# Tuning a nanobody against a Pseudomonas CdiI immunity protein

The target was a CdiI immunity protein domain-containing protein from Pseudomonas.

Target sequence: MNKPLTELQQFFGAYFNQDWTEEYSSADEVIDSFLQDSSKDVIISVKKEILELINSYTNESDLQENLLYEQYCYYYYSHQWPSGLLWLSHIMKKFDKYLNTMKF

Starting nanobody, with residues numbered sequentially along the chain: QVQLVESGGGLVQAGGSLRLSCGASGTIGKILIMGWYRQASGKQRELVASILITGLLLYADSVKGRFTISRDNAKNTVYLQMNSLKPEDTAVYYCKAEILRDLRLLEYWGQGTQVTVSS

The predicted pose of the binder on its target:
Amino acid sequence: MNKPLTELQQFFGAYFNQDWTEEYSSADEVIDSFLQDSSKDVIISVKKEILELINSYTNESDLQENLLYEQYCYYYYSHQWPSGLLWLSHIMKKFDKYLNTMKF
Amino acid sequence: QVQLVESGGGLVQAGGSLRLSCGASGTIGKILIMGWYRQASGKQRELVASILITGLLLYADSVKGRFTISRDNAKNTVYLQMNSLKPEDTAVYYCKAEILRDLRLLEYWGQGTQVTVSS
């Protein structure tokens, strides 16, 4: 039986699926779409999981494998980013900017 | 709070060498990225070199082969060894750290240190 997907798996699997380039022209466009579609609580949950991932992996190869095979992310970030850490940090900066613009 | 303190700048003749140091102090969480940026008069600040917690080293094309970034984890200090210096390397050099603390990604900058390379 299937276990429930994490918020991070749902983000990466739904937005960075195998066919994501048919709908989006860039990874930043995908991230922006997720932010626009999502509640504050979902964004915060995904952010926490990304930070936990950053904290857990100190090896680039292991991080790359995790993103593809465990988190279902089909964006090949190495074409634009020299490391997964830098790409994940970029995502965090976009999340923080968006969260700072949300009204309370 | 985290403070970054740079040292090692100065005046040097072209072809010479300098070694910059940047020590991090304060309530330090987990340092993910440390690196050096530089800003020449009238220009935008640019990345010179970074070292990631993973051990990955990144260099601007203009300094590859001449500059070496390294780290002493015990001292929370990053170094920039600058060899074969050129007048084009003249700039204020800033240390930057990206730090994970309390599930927040925080950015800190040093005050900068002047490097002047005379011909």

All structures and binding outcomes described here were computed rather than measured.

## The binder's CDR loops and their nonpolar contacts

The first design carried L32I/L58W, and its complex with the target was predicted to be looser than that of the starting nanobody, which remained the running best. In the binder, L32 of CDR1 had rested against target I54, and L58 of CDR2 against target P82. The mutant could not be placed reliably on the target. Either the altered branching at 32 or the much larger ring at 58 may have spoiled the fit.

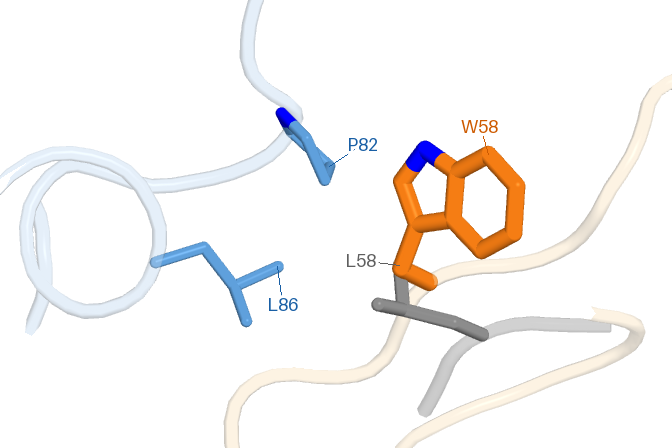
Binder mutation L58W, with the old side chain in gray, the new one in orange, and target P82 and L86 in blue. These views use one predicted model apiece and draw its polar contacts as dashes; some don't hold up in repeat predictions, and the text doesn't count them.

With L100I/R104S in CDR3, the binder was predicted to bind more readily, and this design became the running best. Binder L100 had contacted target L51 and N55, whereas the isoleucine lay against L51 and I54, a more hydrophobic pairing. Position 104 only grazed target L51, as either arginine or serine, and binder L105 gained a contact with target M92. Better nonpolar packing could explain the gain, as could removing a positive charge near a lysine-rich surface.

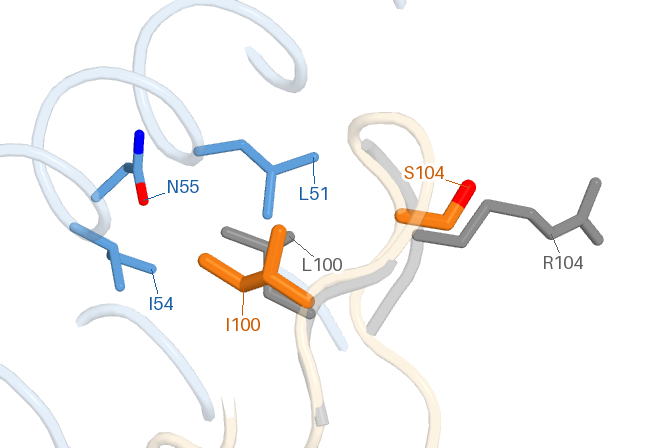
Binder mutations L100I/R104S beside target L51, I54 and N55.

After L58E/L103I, the modelled interface was less stable than that of the running best. Binder L58 had covered target P82, while L103 in CDR3 had only brushed target L51. No dependable binding arrangement emerged for the mutant. A charged glutamate is a poor partner for a proline ring, which made it a reasonable suspect, though this design did not separate the mutations.

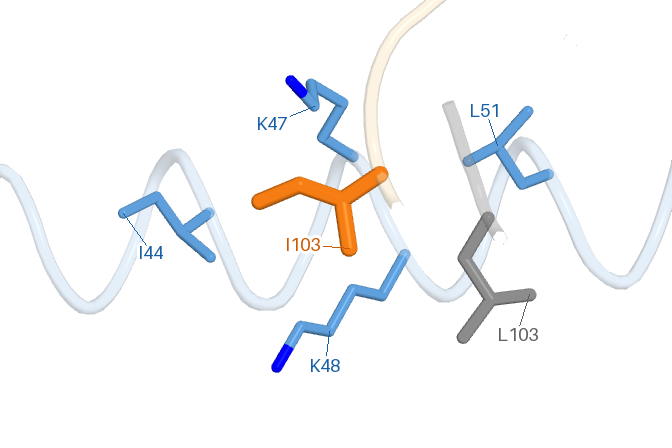
Binder mutation L103I near target I44, K47, K48 and L51.

## CDR2 and the target's loops

The complex formed with the binder bearing T54I was expected to be looser than with the running best. Binder T54 had leaned on target Y57, and with isoleucine the binder's placement became uncertain. Both side chains branch at the beta carbon, so the lost hydroxyl or the added bulk close to the backbone may have mattered, but the contacts did not reveal the cause.

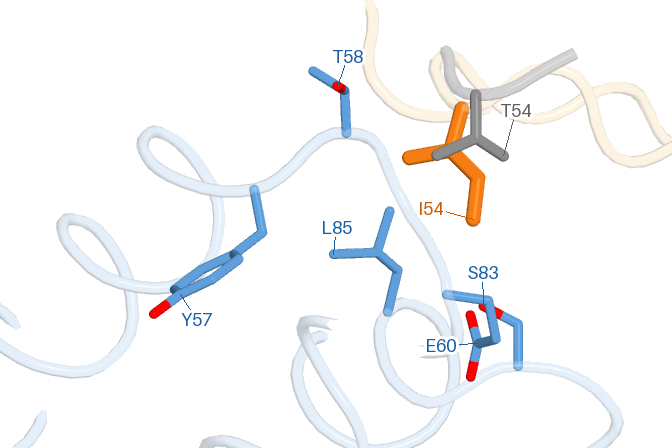
Binder mutation T54I among target Y57, T58, E60, S83 and L85.

Carrying L58S, the binder was predicted to bind far less readily than the running best. The leucine had sat against target P82, and the serine version found no convincing orientation on the target. Because this mutation came alone, it showed that position 58 mattered in its own right. A small polar side chain probably could not replace the nonpolar surface that leucine offered the proline.

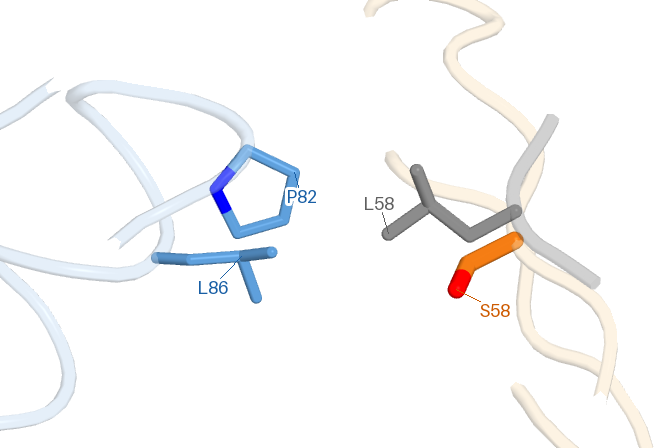
Binder mutation L58S beside target P82 and L86.

The interface after L58N/E107Y was computed to be far less stable than that of the running best. The mutations replaced both the leucine facing target P82 and a CDR3 glutamate that had formed a salt bridge with target K93. The resulting model was too uncertain to supply new contacts. Asparagine plausibly shared serine's drawback at 58, and tyrosine had no negative charge to offer the lysine.

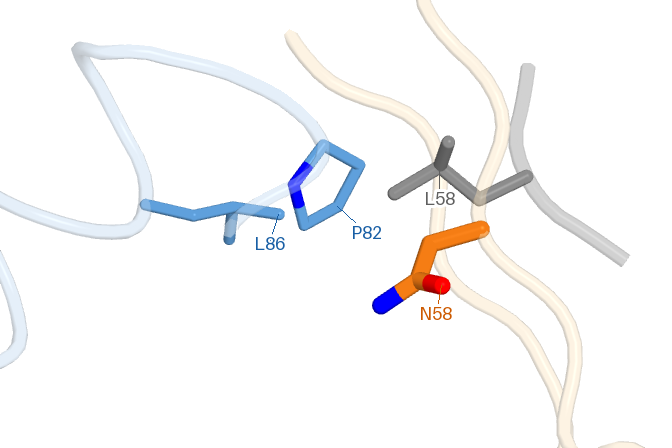
Binder mutation L58N beside target P82 and L86.

## CDR3 and CDR1 along the target's helices

The binder bearing L105I was predicted to form a tighter complex, and it became the running best. Isoleucine touched target S89 and M92, just as leucine had. The difference appeared next door, where binder S104 gained hydrogen bonds to target K47 and D96. Beta branching may have settled the loop in a shape that presented the serine better, an example of how a mutation might act through its neighbor.

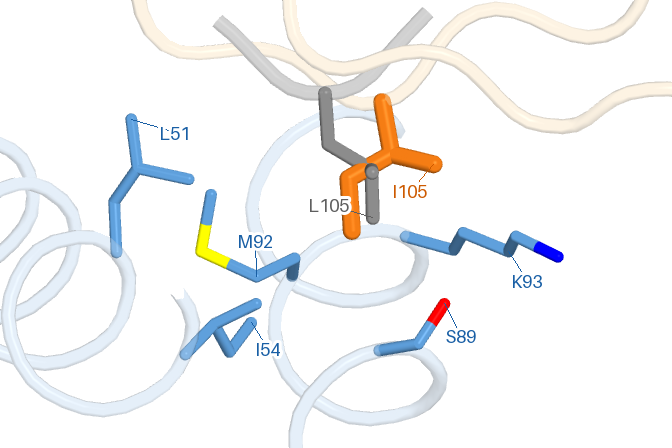
Binder mutation L105I with target L51, I54, S89, M92 and K93.

With I33L/L103I added, the binder was expected to bind more readily, and both mutations joined the running best. In CDR1, binder I33 had packed against target L86, which the leucine scarcely reached. Binder position 103 kept its backbone hydrogen bond to target K47 and its contact with K48, but no longer rested on L51. These thinner contacts did not explain the gain. L103I had earlier been dropped together with L58E, a reminder that a pair's result need not describe each member.

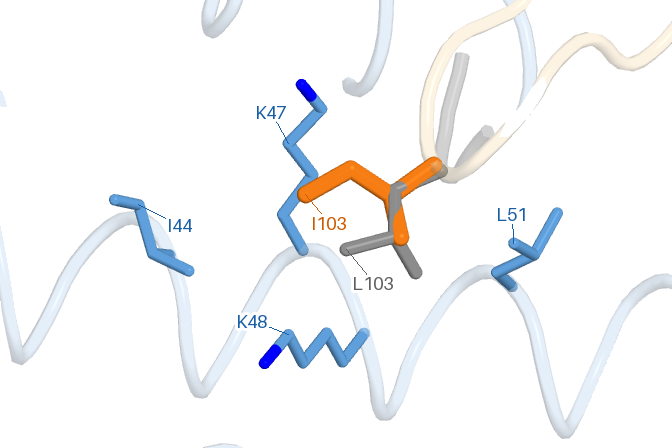
Binder mutation L103I alongside target I44, K47, K48 and L51.

After K30D/E98L, the predicted interface was far less stable than that of the running best. Binder K30 had hydrogen-bonded to target N55, and binder E98 had formed a salt bridge with target K93. The mutant had no well-defined position on the target. Aspartate shortened the side chain at 30 and reversed its charge, while leucine at 98 removed an acid from a region where binder K96 lay near target K93. Either change could have been costly.

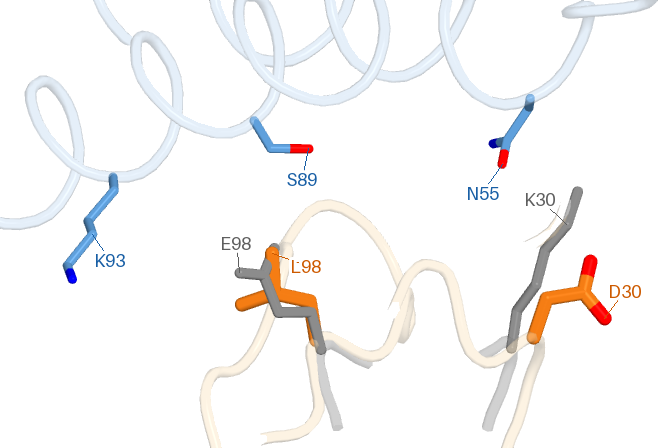
Binder mutations K30D/E98L with target N55, S89 and K93.

The complex with the binder bearing E107D was modelled as tighter, making this design the running best. The glutamate had both pressed against target K93 and formed a salt bridge with it, and aspartate retained only the salt bridge. Being shorter by a methylene group, aspartate may have paired with the lysine while giving up less flexibility. The charge appeared to matter more here than the packing.

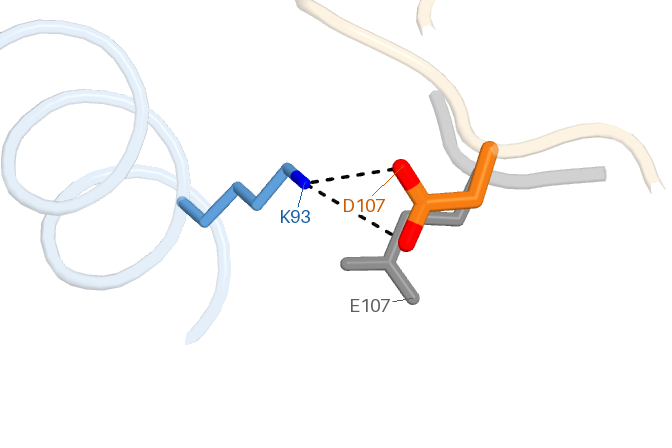
Binder mutation E107D beside target K93.

Given S104L, the binder was predicted to bind far less readily than the running best. The serine had hydrogen-bonded to target D96, whereas leucine made only glancing contact with target K47 and D96. A hydrophobic side chain can satisfy neither of those charged groups, so the mutation probably traded a useful polar interaction for poorly placed bulk.

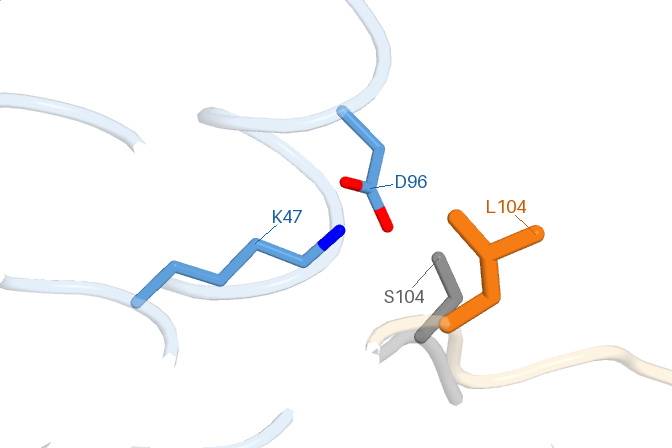
Binder mutation S104L beside target K47 and D96.

The computed interface after I103Y was far less stable than that of the running best. The backbone hydrogen bond to target K47 survived, but the side chain's contact moved from target K48 to L51. Isoleucine can lie along the hydrocarbon stem of a lysine, and a rigid aromatic ring may have suited that space less well.

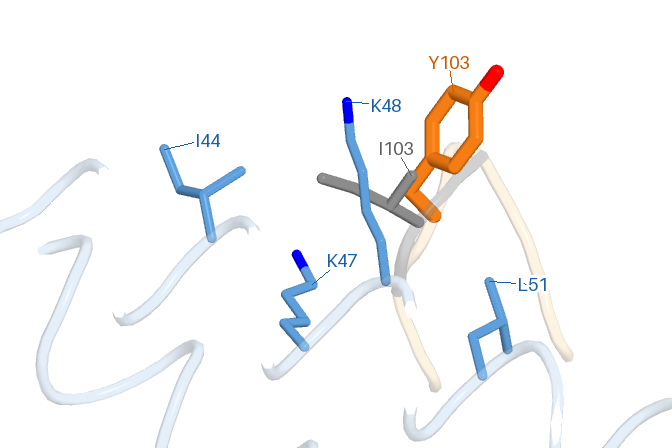
Binder mutation I103Y near target I44, K47, K48 and L51.

## Across the binding face, from CDR2 to the CDR3 tip

The binder bearing L52I/T54F formed a complex predicted to be about as tight as with the running best, and the pair was not kept. Binder L52 had only skimmed target S83 and L86, while isoleucine packed against L85 and L86. At binder position 54, faint contacts with target Y57, T58 and L85 gave way to a phenylalanine spread across Y57, T58, N59, E60, L63 and L85. Binder L56 also reached target P82, and binder I105 reached target L51. The broader footprint brought no evident benefit, for reasons the contacts left unclear.

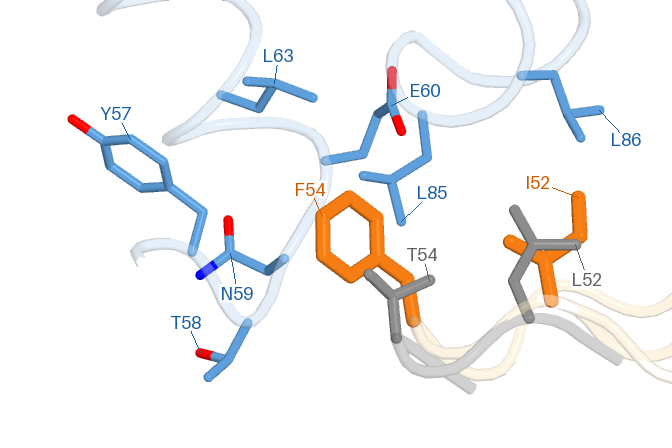
Binder mutations L52I/T54F among target Y57, T58, N59, E60, L63, L85 and L86.

With I103W, the binder was expected to bind less readily than the running best. Like tyrosine, tryptophan preserved the backbone hydrogen bond to target K47 and lay on L51 instead of K48. This supported the idea that a compact aliphatic side chain fitted the position better than a ring. Size alone was not the explanation, since the larger tryptophan cost less than tyrosine.

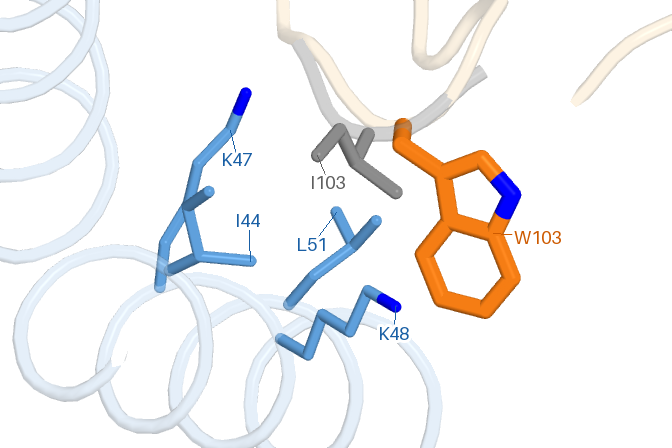
Binder mutation I103W near target I44, K47, K48 and L51.

After G29S in CDR1, the modelled interface was about as stable as before, and the running best was retained. Neither glycine nor serine made a lasting contact with the target, so the added hydroxyl presumably had little to contribute or disturb.

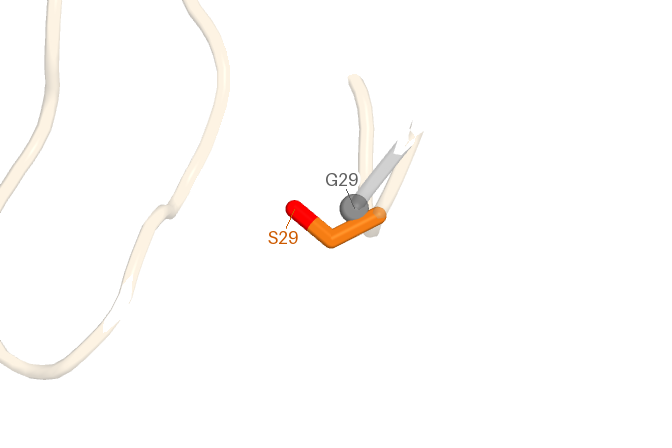
Binder mutation G29S, with no target residue close enough to be drawn.

The complex with the binder bearing L58I was predicted to differ little from that of the running best, so leucine stayed. Isoleucine maintained the contact with target P82, and binder I103 picked up one with target L51. Set beside L58S, this suggested that position 58 needed a hydrophobic side chain of about leucine's size but tolerated different branching.

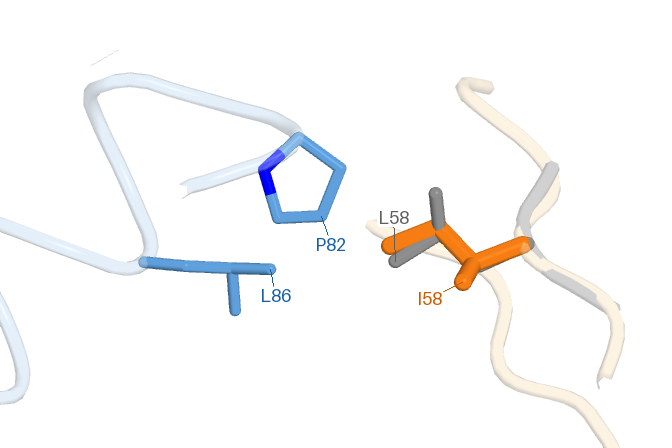
Binder mutation L58I beside target P82 and L86.

Carrying I100T/D107L, the binder was computed to bind far less readily than the running best. Threonine at 100 still met target L51, though it brought a hydroxyl to a nonpolar contact. Leucine at 107 lost the salt bridge and hardly reached target K93. The missing charge pair was the more visible damage, but the paired mutations left each one's share unknown.

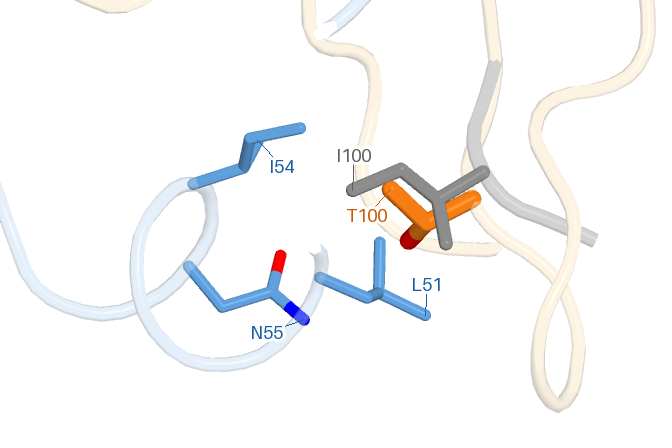
Binder mutation I100T beside target L51, I54 and N55.

The interface after L52K/L58V was predicted to be far less stable than that of the running best. Binder L52 had lightly touched target S83 and L86, and binder L58 had lain on P82. The mutant yielded no trustworthy bound structure. Lysine may have put a charge too near the target's leucines, and valine may have been too short to cover the proline.

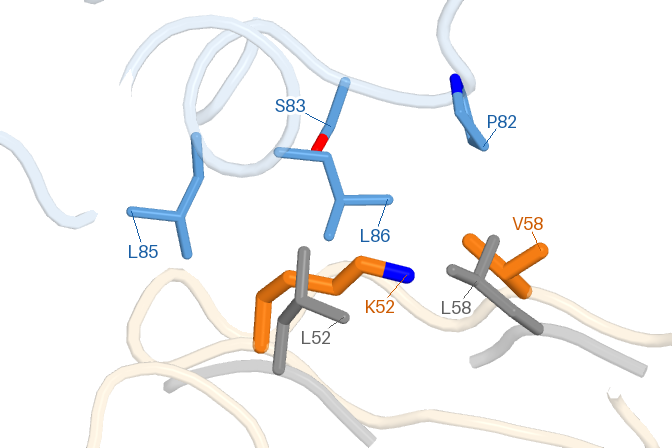
Binder mutations L52K/L58V with target P82, S83, L85 and L86.

The binder bearing S104N was expected to form a looser complex than the running best. Serine's hydrogen bond to target D96 was replaced by one from asparagine to target K47. The penalty was milder than with leucine, which suggested that polarity helped here and that the short serine was better placed to reach the aspartate.

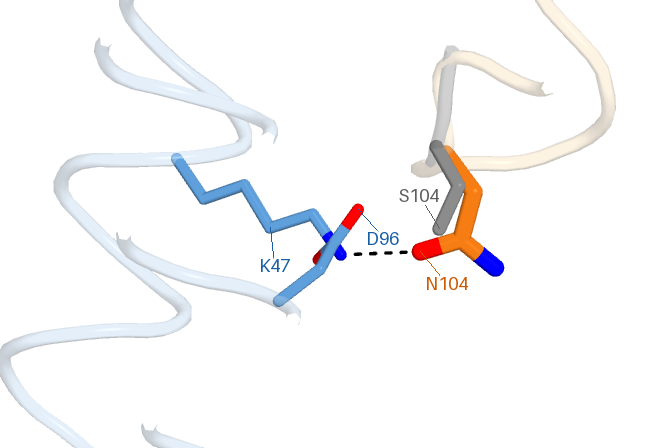
Binder mutation S104N beside target K47 and D96.

## The whole interface

The best design overall carried I33L/L100I/L103I/R104S/L105I/E107D. It was predicted to bind far better than the starting nanobody, and its interface was modelled with confidence.

Final sequence: QVQLVESGGGLVQAGGSLRLSCGASGTIGKILLMGWYRQASGKQRELVASILITGLLLYADSVKGRFTISRDNAKNTVYLQMNSLKPEDTAVYYCKAEIIRDISILDYWGQGTQVTVSS

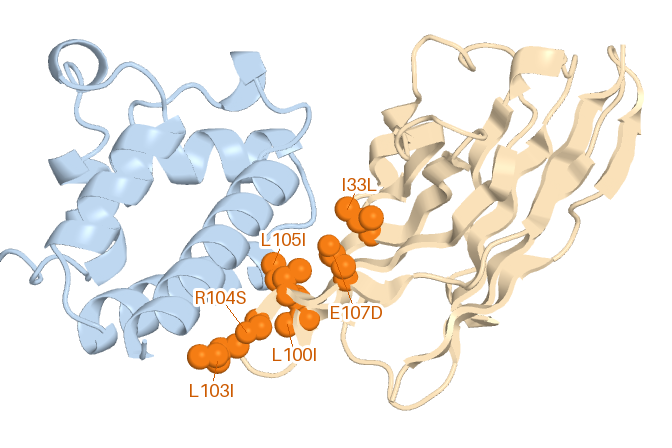
The final complex, with the target in pale blue, the binder in pale orange, and side chains that differ from the start as orange spheres.

Against this target, the predictions favored medium-sized aliphatic side chains on the helical face: binder L32 on target I54, I100 on target L51, I103 on target K48, and I105 on target S89 and M92. The backbone of I103 also hydrogen-bonded to target K47. In CDR2, they favored leucine or isoleucine at position 58 to cover target P82.

Around that packing, the predictions favored well-placed polar groups. Target K93 was met by binder E98 and D107, with aspartate preferred to glutamate at 107. Serine at binder position 104 hydrogen-bonded to target D96, as binder K30 did to target N55 and binder E98 to target S89.

The predictions argued against serine at binder position 58, isoleucine at 54, aromatic rings at 103, and leucine or asparagine at 104. Designs that removed an acid facing target K93 also fared much worse, although each carried another mutation. Enlarging the contact area was not enough by itself, and the predicted gains came mostly from small changes in side-chain shape and length that preserved the existing chemistry.